# Designing an antibody against a VapC family toxin

Target, a type II toxin-antitoxin system VapC family toxin from Saprospirales: MLIDSNIIIIASKLTNIGVLNYLKKREKALCASIVSKIEVLGYHQLKQVEKEFLNNFFNAIPILQLDAVVAEKAIELRQRKPLSLADSILAATALVNNLPLFTDNIKDYAGIKGLKLISVDDALSSS

Starting antibody Fv, with heavy (HC) and light (LC) chains each numbered sequentially: VH: QVHLVQSGAEVKKPGASVKVSCKASGYTFTNNKMHWVRQAPGQRLEWMGWINLNSGGTRYSQKFQDRVTITRDTSASTAYMELSSLRSEDTAVYYCALQEGSPFLYTMSIWGQGTMVTVSS VL: DIVMTQSPDSLAVSLGERATINCKSSQNLLESFPELFSLAWYQQKPGQPPKLLFYWGVLRASGVPDRFSGSGSGTDFTLTISSLQAEDVAVYYCHQSFSTNQTFGGGTKVEIK

Predicted complex (target, then binder):
């Protein structure tokens, strides 16, 4: 299961403990894109305590790289739909690796053929 | 499967030192921490400190920081706790406990069998 | 130091009945990130090492039976056994890791009435 950049931030909040439980039950199946790691850890306003937690998180799961195959797929997706650079790489990573994408932004990925999506609502209803 | 195996029971005189070992096997994460916790007979658990098995970084309880030294040998997958200037009140079972470097920041989830240290004159 | 105060010190409960264990911290245990409580519960049976039951205040550790529940917030936390079983006879400890100087509660001994 490939997680979107926001999922970790969502799971860190008390009000979203069900998301944290969902991720914990699947901890051996979690992975992230290198673009998500850059987006999250590269935020210029990260506090030291946030940086320490997020570093530990990304160091504990597989990080899928942006290679030529993923890049070609991301180019194709951006040509068909107005996607941000990060969203196109994330969707391409999921498609190339045949992984579902866990995201709170289902709308951003709507209409992408073959992309399996898991929403926050889906995660909470399956717990 | 993670396993922690501690060294055998020890009998010491006041003023001596004791060094307890804890051999770890089967852990899969990086950035794991080995904690040391003691329990005197009929008393509560007392946290003594931890060592990061990868970096060698340590944190000590304020109560023990002047007398305890926690080390590790990465080639032997073994952590050590040394307590100096022993007193009769240091008579306790000493546990090692592993905090795996899981993305969900588990606490002390895996515990050794304990090592009885008796301090008597 | 964060002082962890458990109540009661001992508790006698009939088989199949509810056991309730309270833990109070001298400070709020809510971390700024993640926004979770740095509180854990341990079970210790005679002659055995402690066993983790709950962490982050309310998250169940693997293999812990459903009859156990963790609840609470801020400074006040509760461990509940909904239907006490013979194997639940133990001493229960709360533990905080909010501060760098970690501390345990005094323990609550649970016995069959």
């Amino acid at each position: 299961m490939l997680i979107d950049s926001n999922i970790i931030i969502i799971a860190s909040k008390l009000t979203n403990i069900g998301v944290l439980n969902y991720l914990k039950k699947r901890e051996k199946a979690l992975c992230a894109s290198i673009v998500s790691k850059i987006e999250v850890l590269g935020y210029h306003q990260l506090k030291q305590v946030e940086k320490e937690f997020l570093n530990n998180f990304f160091n504990a799961i597989p990080i899928l790289q942006l290679d030529a195959v993923v890049a070609e797929k991301a180019i194709e997706l951006r040509q068909r739909k107005p996607l941000s650079l990060a969203d196109s790489i994330l969707a391409a990573t999921a498609l190339v690796n045949n992984l579902p994408l866990f995201t709170d932004n289902i709308k951003d990925y709507a209409g992408i053929k073959g992309l399996k999506l898991i929403s926050v609502d889906d995660a909470l209803s399956s717990s | 499967q993670v396993h922690l195996v501690q060294s055998g029971a020890e009998v010491k005189k006041p003023g001596a030192s004791v060094k307890v070992s804890c051999k770890a096997s089967g852990y899969t994460f990086t950035n794991n921490k080995m904690h040391w916790v003691r329990q005197a007979p009929g008393q509560r658990l007392e946290w003594m400190g931890w060592i990061n098995l990868n970096s060698g970084g340590t944190r000590y309880s304020q109560k023990f920081q002047d007398r305890v030294t926690i080390t590790r040998d990465t080639s032997a997958s073994t952590a050590y706790m040394e307590l100096s200037s022993l007193r009769s009140e240091d008579t306790a079972v000493y546990y090692c406990a592993l905090q795996e470097g899981s993305p969900f920041l588990y606490t002390m989830s895996i515990w050794g069998q304990g090592t009885m240290v008796t301090v008597s004159s | 130091d964060i002082v962890m105060t458990q109540s009661p010190d001992s508790l006698a409960v009939s088989l199949g009945e509810r056991a309730t264990i309270n833990c109070k911290s001298s400070q709020n245990l809510l971390e700024s990130f993640p926004e979770l409580f740095s509180l854990a519960w341990y079970q210790q049976k005679p002659g055995q090492p402690p066993k983790l039951l709950f962490y982050w205040g309310v998250l169940r550790a693997s293999g812990v039976p459903d009859r156990f529940s963790g609840s609470g917030s801020g400074t006040d936390f509760t461990l509940t056994i909904s239907s006490l079983q013979a194997e639940d006879v133990a001493v229960y400890y709360c533990h905080q890791s909010f501060s760098t100087n970690q501390t345990f509660g005094g323990g609550t001994k649970v016995e069959i009435k």

Nothing here is measured in a lab: every structure and outcome is a computer prediction.

## Design 1

Q: HC N31 in CDR-H1 hydrogen-bonds to target N56, and LC F33 in CDR-L1 rests against target S12, E50, F53 and L54. What do HC N31→Y and LC F33→V do?

A: The modelled interface deteriorates. The tyrosine trades the hydrogen bond for contact with target N59, and valine, probably too short here, keeps only target E50.

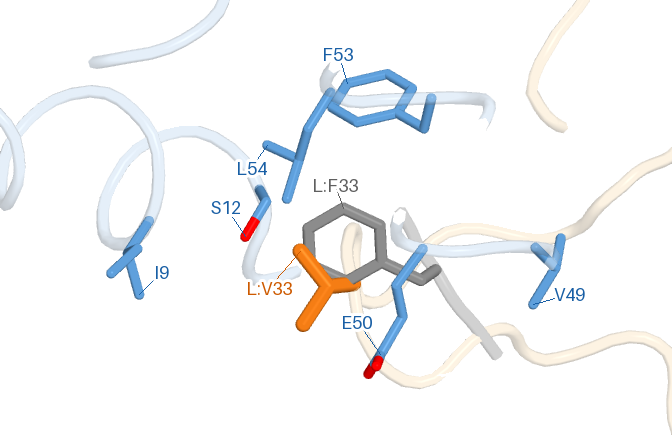
LC F33→V near target S12, E50, F53 and L54, with the old side chain gray, the new one orange and target residues blue. Only one of the repeated predictions is pictured each time, with dashes for its possible hydrogen bonds; the text counts only contacts that most of the models share.

## Design 2

Q: HC S102 in CDR-H3 hydrogen-bonds to target E27 and, through the backbone, N56. LC E35 makes backbone bonds with target S12 and L14 and a salt bridge with K13. What follows from HC S102→T, LC F33→L and LC E35→G?

A: Computed binding goes down. Leucine keeps the phenylalanine's partners, but threonine loses target E27 and glycine only grazes target S12 and K13. The missing polar bonds are a likely cost.

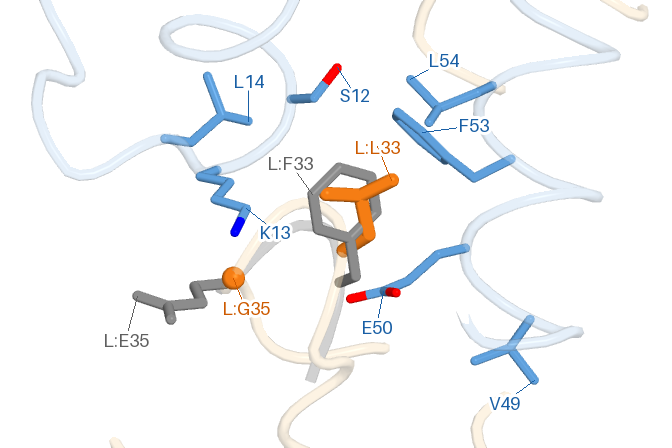
LC F33→L and E35→G beside target S12, K13, L14, E50, F53 and L54.

## Design 3

Q: LC L36 touches target L14, while LC L59 in CDR-L2 lies against target I17 and L20. How do LC L36→F and L59→K fare?

A: The modelled interface deteriorates sharply, and no reliable placement emerges. A bulky ring or a charge may suit this hydrophobic surface poorly.

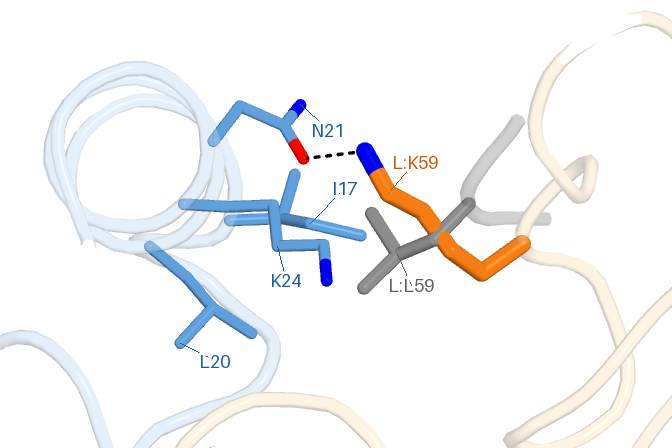
LC L59→K with target I17, L20, N21 and K24.

## Design 4

Q: HC L105 contacts target F53 and N56, and LC F33 shares that F53. What happens with HC L105→S and LC F33→I?

A: Computed binding drops. Serine only brushes target N56, isoleucine misses target L54, and backbone bonds to target N56 and L14 disappear. Reduced hydrophobic cover around target F53 may outweigh a few contacts gained elsewhere.

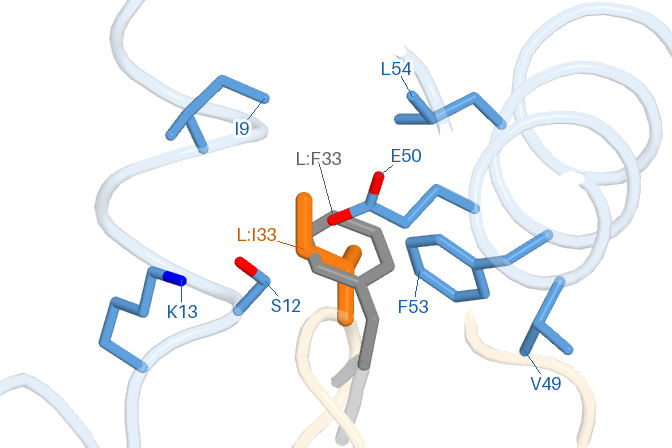
LC F33→I among target S12, E50, F53 and L54.

## Design 5

Q: In CDR-H3, HC S102 and Y106 both hydrogen-bond to target E27, and HC P103 sits against target F57, A60 and I61. What about HC S102→Y, P103→E and Y106→N?

A: Computed binding falls steeply, leaving the arrangement uncertain. Replacing a rigid proline with an acid near hydrophobic residues and target E27 could be costly, as could crowding from the new tyrosine.

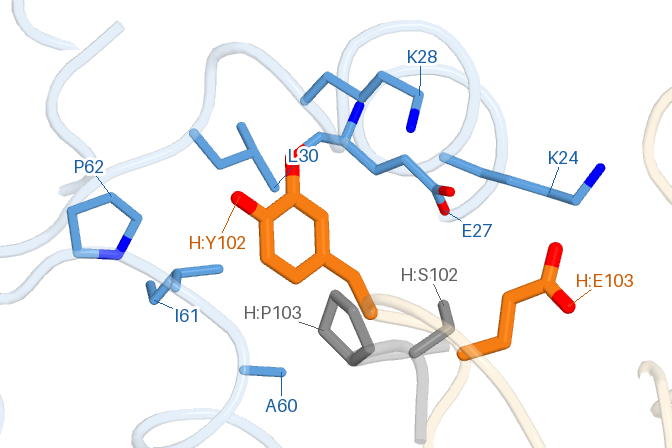
HC S102→Y and P103→E near target E27, L30, A60 and I61.

## Design 6

Q: LC E35 pairs with the charge of target K13, and LC F37 leans on target L14. What is the effect of LC E35→V and F37→E?

A: The modelled interface deteriorates. Valine keeps the backbone bond to target S12 and still touches K13, but loses the salt bridge and the L14 bond. The new glutamate finds no lasting partner, so this target loop is probably held more loosely.

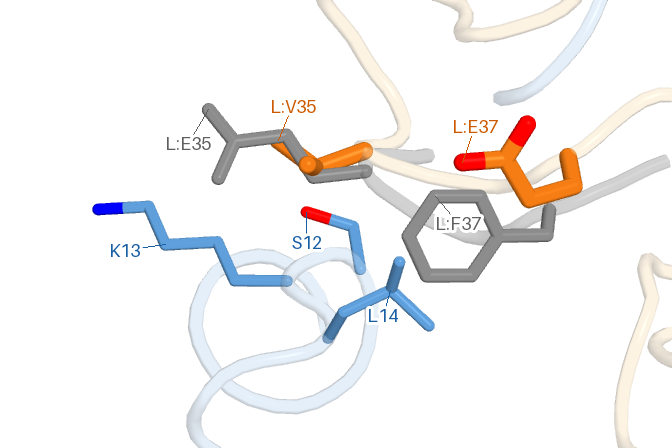
LC E35→V and F37→E beside target S12, K13 and L14.

## Design 7

Q: HC S102 links target E27 and N56, while LC F33 covers the patch around target F53. How does HC S102→N combine with LC F33→V?

A: Computed binding goes far down, with no dependable docking. The same valine accompanies a smaller loss in design 1, suggesting that asparagine fits poorly, although neither mutation is tested alone.

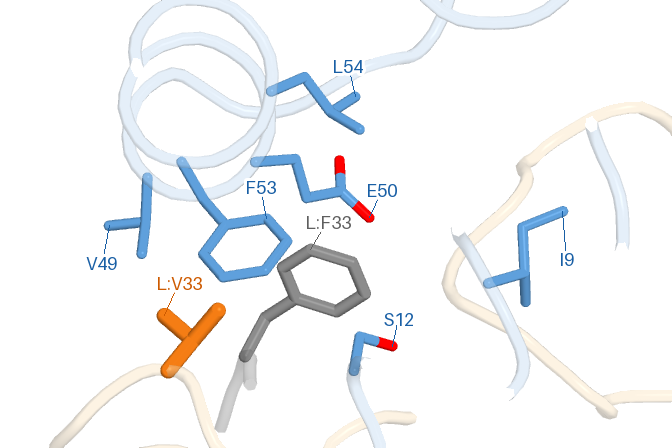
LC F33→V with target S12, V49, E50, F53 and L54.

## Design 8

Q: HC G57 in CDR-H2 has no stable target contact, and HC G101 in CDR-H3 skims target N56 and A60. What do HC G57→E and G101→L bring?

A: The modelled interface improves, and this becomes the parent sequence. Leucine settles against target A60, plausibly filling space that glycine leaves empty, though the glutamate could help without touching the target. HC F104 gains target F57, and HC Y106 moves its hydrogen bond from target E27 to N56.

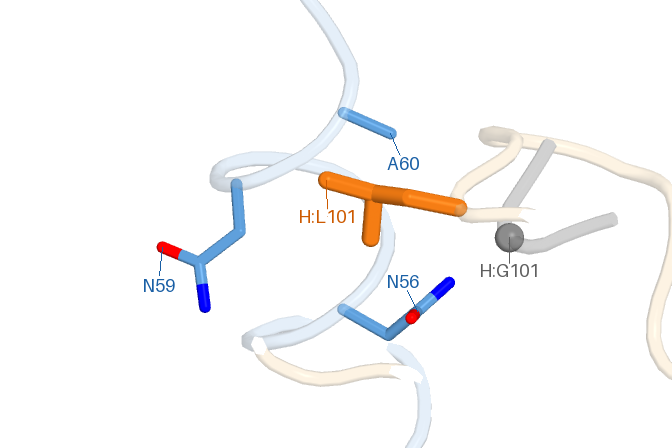
HC G101→L next to target N56, N59 and A60.

## Design 9

Q: In the parent sequence, LC S32 grazes target V49, and LC F37 now only brushes target L14. What results from LC S32→Y and F37→P?

A: Computed binding stays about level, so the parent sequence stands. Tyrosine hydrogen-bonds to target K47 and touches E50, while proline makes no steady contact. Loss of the salt bridge from LC E35 to target K13 may offset the gains.

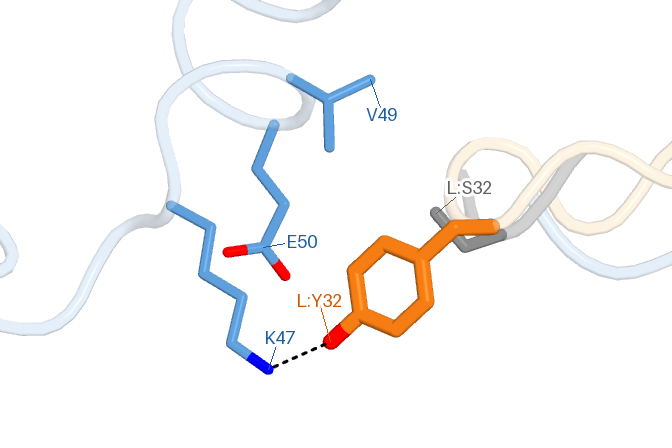
LC S32→Y near target K47, V49 and E50.

## Design 10

Q: LC E35 engages target S12, K13 and L14, and LC L36 now rests on target L20. How do LC E35→D and L36→Q compare?

A: The modelled interface deteriorates. Aspartate keeps the charge but loses the salt bridge and the bond to target L14, probably for lack of reach. Polar glutamine makes only glancing contacts in place of leucine's hydrophobic one.

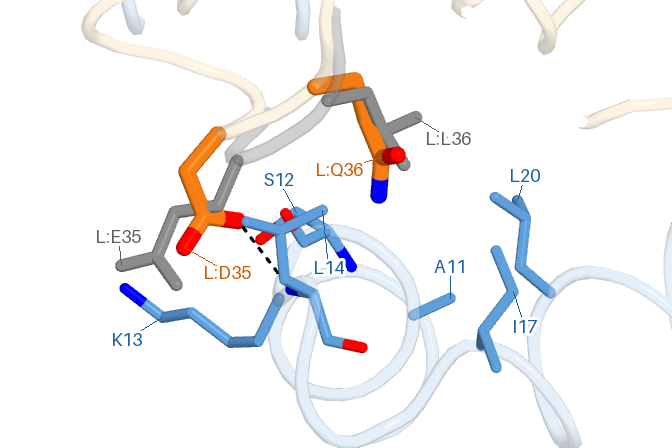
LC E35→D and L36→Q with target S12, K13, L14, I17 and L20.

## Design 11

Q: HC N31 now lightly touches target N56 and N59, and HC P103 nestles against target E27, F57, A60 and I61. What comes of HC N31→S and P103→R?

A: Down goes computed binding. Serine just brushes target N56. Arginine keeps proline's partners and adds hydrogen bonds to the backbone of target E27 and A60, but neighbouring HC S102 loses both its bonds. Proline may be what holds the loop in shape.

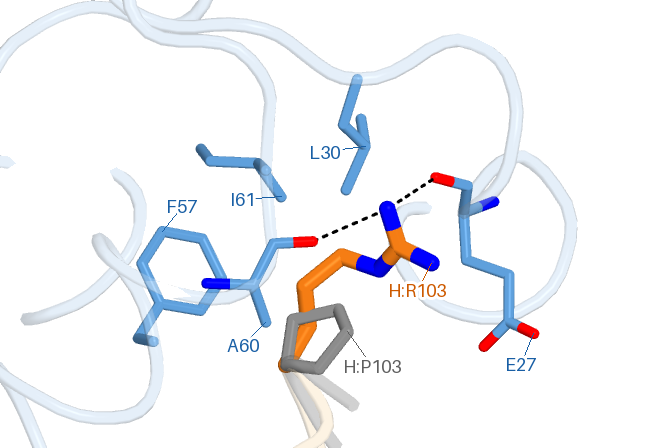
HC P103→R among target E27, F57, A60 and I61.

## Design 12

Q: Neither LC E31 in CDR-L1 nor LC G57 in CDR-L2 touches the target consistently. What happens with LC E31→R and G57→A?

A: Computed binding goes up, making this the parent sequence. Arginine merely grazes target V49, and alanine has no steady partner. The contacts do not explain the gain.

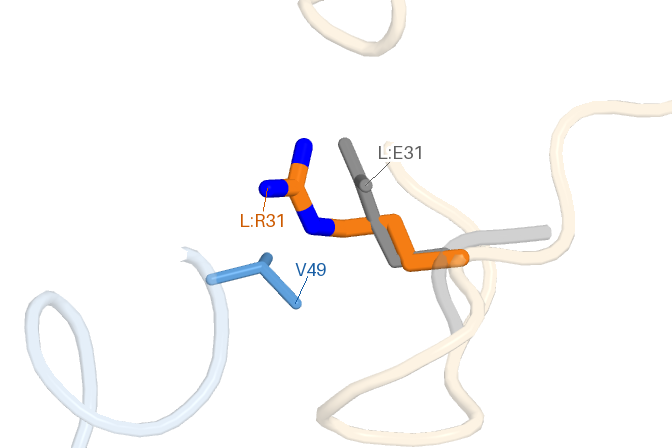
LC E31→R near target V49.

## Design 13

Q: HC F104 sits among target L20, L23, K24, E27, L30 and F57, while LC F37 touches target L14. What do HC F104→Q and LC F37→V do?

A: The modelled interface deteriorates markedly. Glutamine retains only target L20 and K24, and valine loses L14. Since design 9 tolerates replacing LC F37, taking the ring out of the largely hydrophobic pocket around HC F104 is the likelier cause.

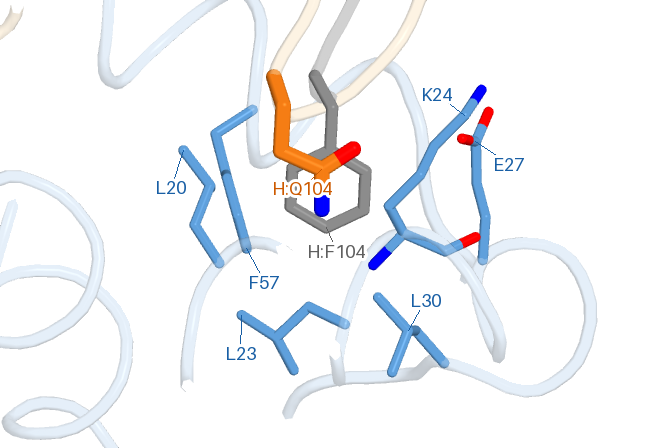
HC F104→Q with target L20, L23, K24, E27, L30 and F57.

## Design 14

Q: HC N54 in CDR-H2 and HC Q99 in CDR-H3 lack steady target contacts, while HC Y106 touches target F53 and hydrogen-bonds to N56. How do HC N54→G, Q99→T and Y106→Q fare?

A: The modelled interface improves, giving a new parent sequence. Glutamine keeps only target F53, and the other two positions still have no lasting partner. However, HC K33 gains a salt bridge to target E52, HC L101 reaches N59, and HC L105 makes a backbone bond to N56. The smaller side chains may let the loops settle closer.

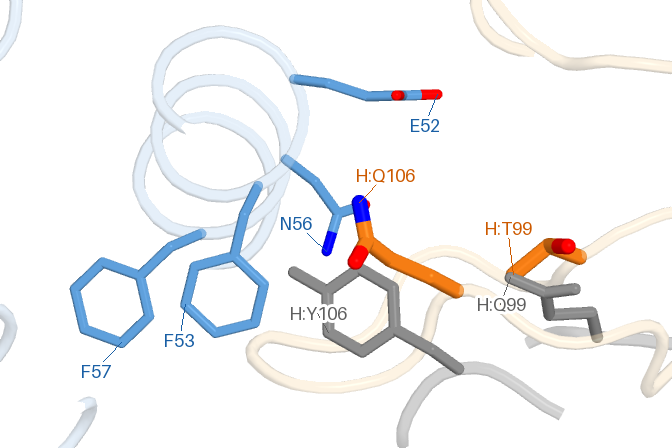
HC Y106→Q and Q99→T near target E52, F53, N56 and F57.

## Design 15

Q: LC S32 skims target V49, and LC P34 lies against target S12 and F53. What follows from LC S32→N and P34→T?

A: Computed binding goes down sharply, and the antibody shifts position. Asparagine makes a backbone hydrogen bond with target K13, while threonine keeps only S12. Despite some new contacts elsewhere, HC S102 and L105 lose their backbone bonds to target N56. Removing the proline may loosen CDR-L1 enough to disturb the whole fit.

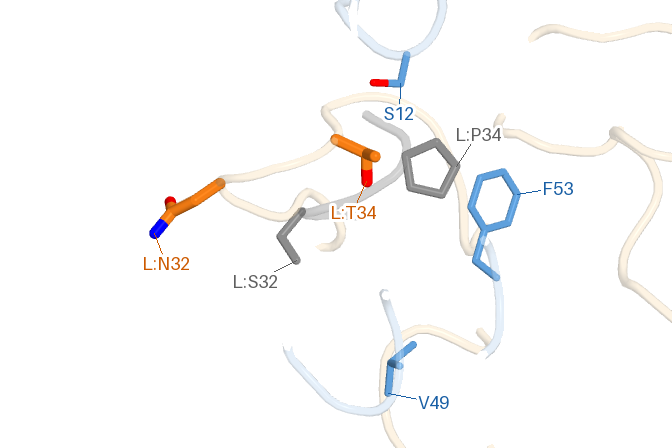
LC P34→T and S32→N with target S12, V49 and F53.

## The final design

Design 14 is the best overall, with a confidently modelled interface and far better computed binding than the start. It carries HC N54→G, G57→E, Q99→T, G101→L and Y106→Q, plus LC E31→R and G57→A.

Final sequence: VH: QVHLVQSGAEVKKPGASVKVSCKASGYTFTNNKMHWVRQAPGQRLEWMGWINLGSGETRYSQKFQDRVTITRDTSASTAYMELSSLRSEDTAVYYCALTELSPFLQTMSIWGQGTMVTVSS VL: DIVMTQSPDSLAVSLGERATINCKSSQNLLRSFPELFSLAWYQQKPGQPPKLLFYWAVLRASGVPDRFSGSGSGTDFTLTISSLQAEDVAVYYCHQSFSTNQTFGGGTKVEIK

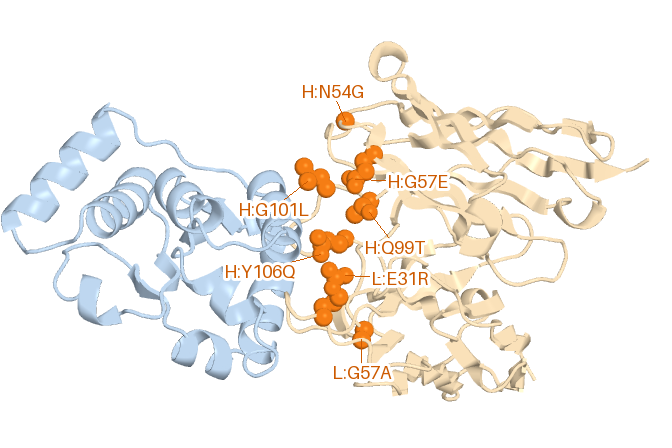
The final complex, with the target pale blue, the antibody pale orange and side chains that differ from the start as orange spheres.

## What this target wants

Because mutations come in groups, preferences at single positions are inferences. The predictions favor hydrophobic cover on the target's helices: an aromatic HC F104 among target L20, L23, L30 and F57, a large LC F33 against target F53 and L54, and leucines at LC 36 and 59 beside target L20. They also favor leucine at HC 101, next to target N59 and A60, and prolines at HC 103 and LC 34.

The favored polar contacts seem to depend on fit. A small HC S102 bonds to target E27 and N56, a full-length glutamate at LC 35 reaches target K13 and L14, and HC K33 pairs with target E52.

Avoid shrinking the hydrophobic anchors or making them polar, enlarging HC S102, and replacing LC E35 or either proline. Extra hydrogen bonds do not guarantee better computed binding, and the predicted gains come mostly from sets of mutations at positions with little direct contact, leaving these anchors intact.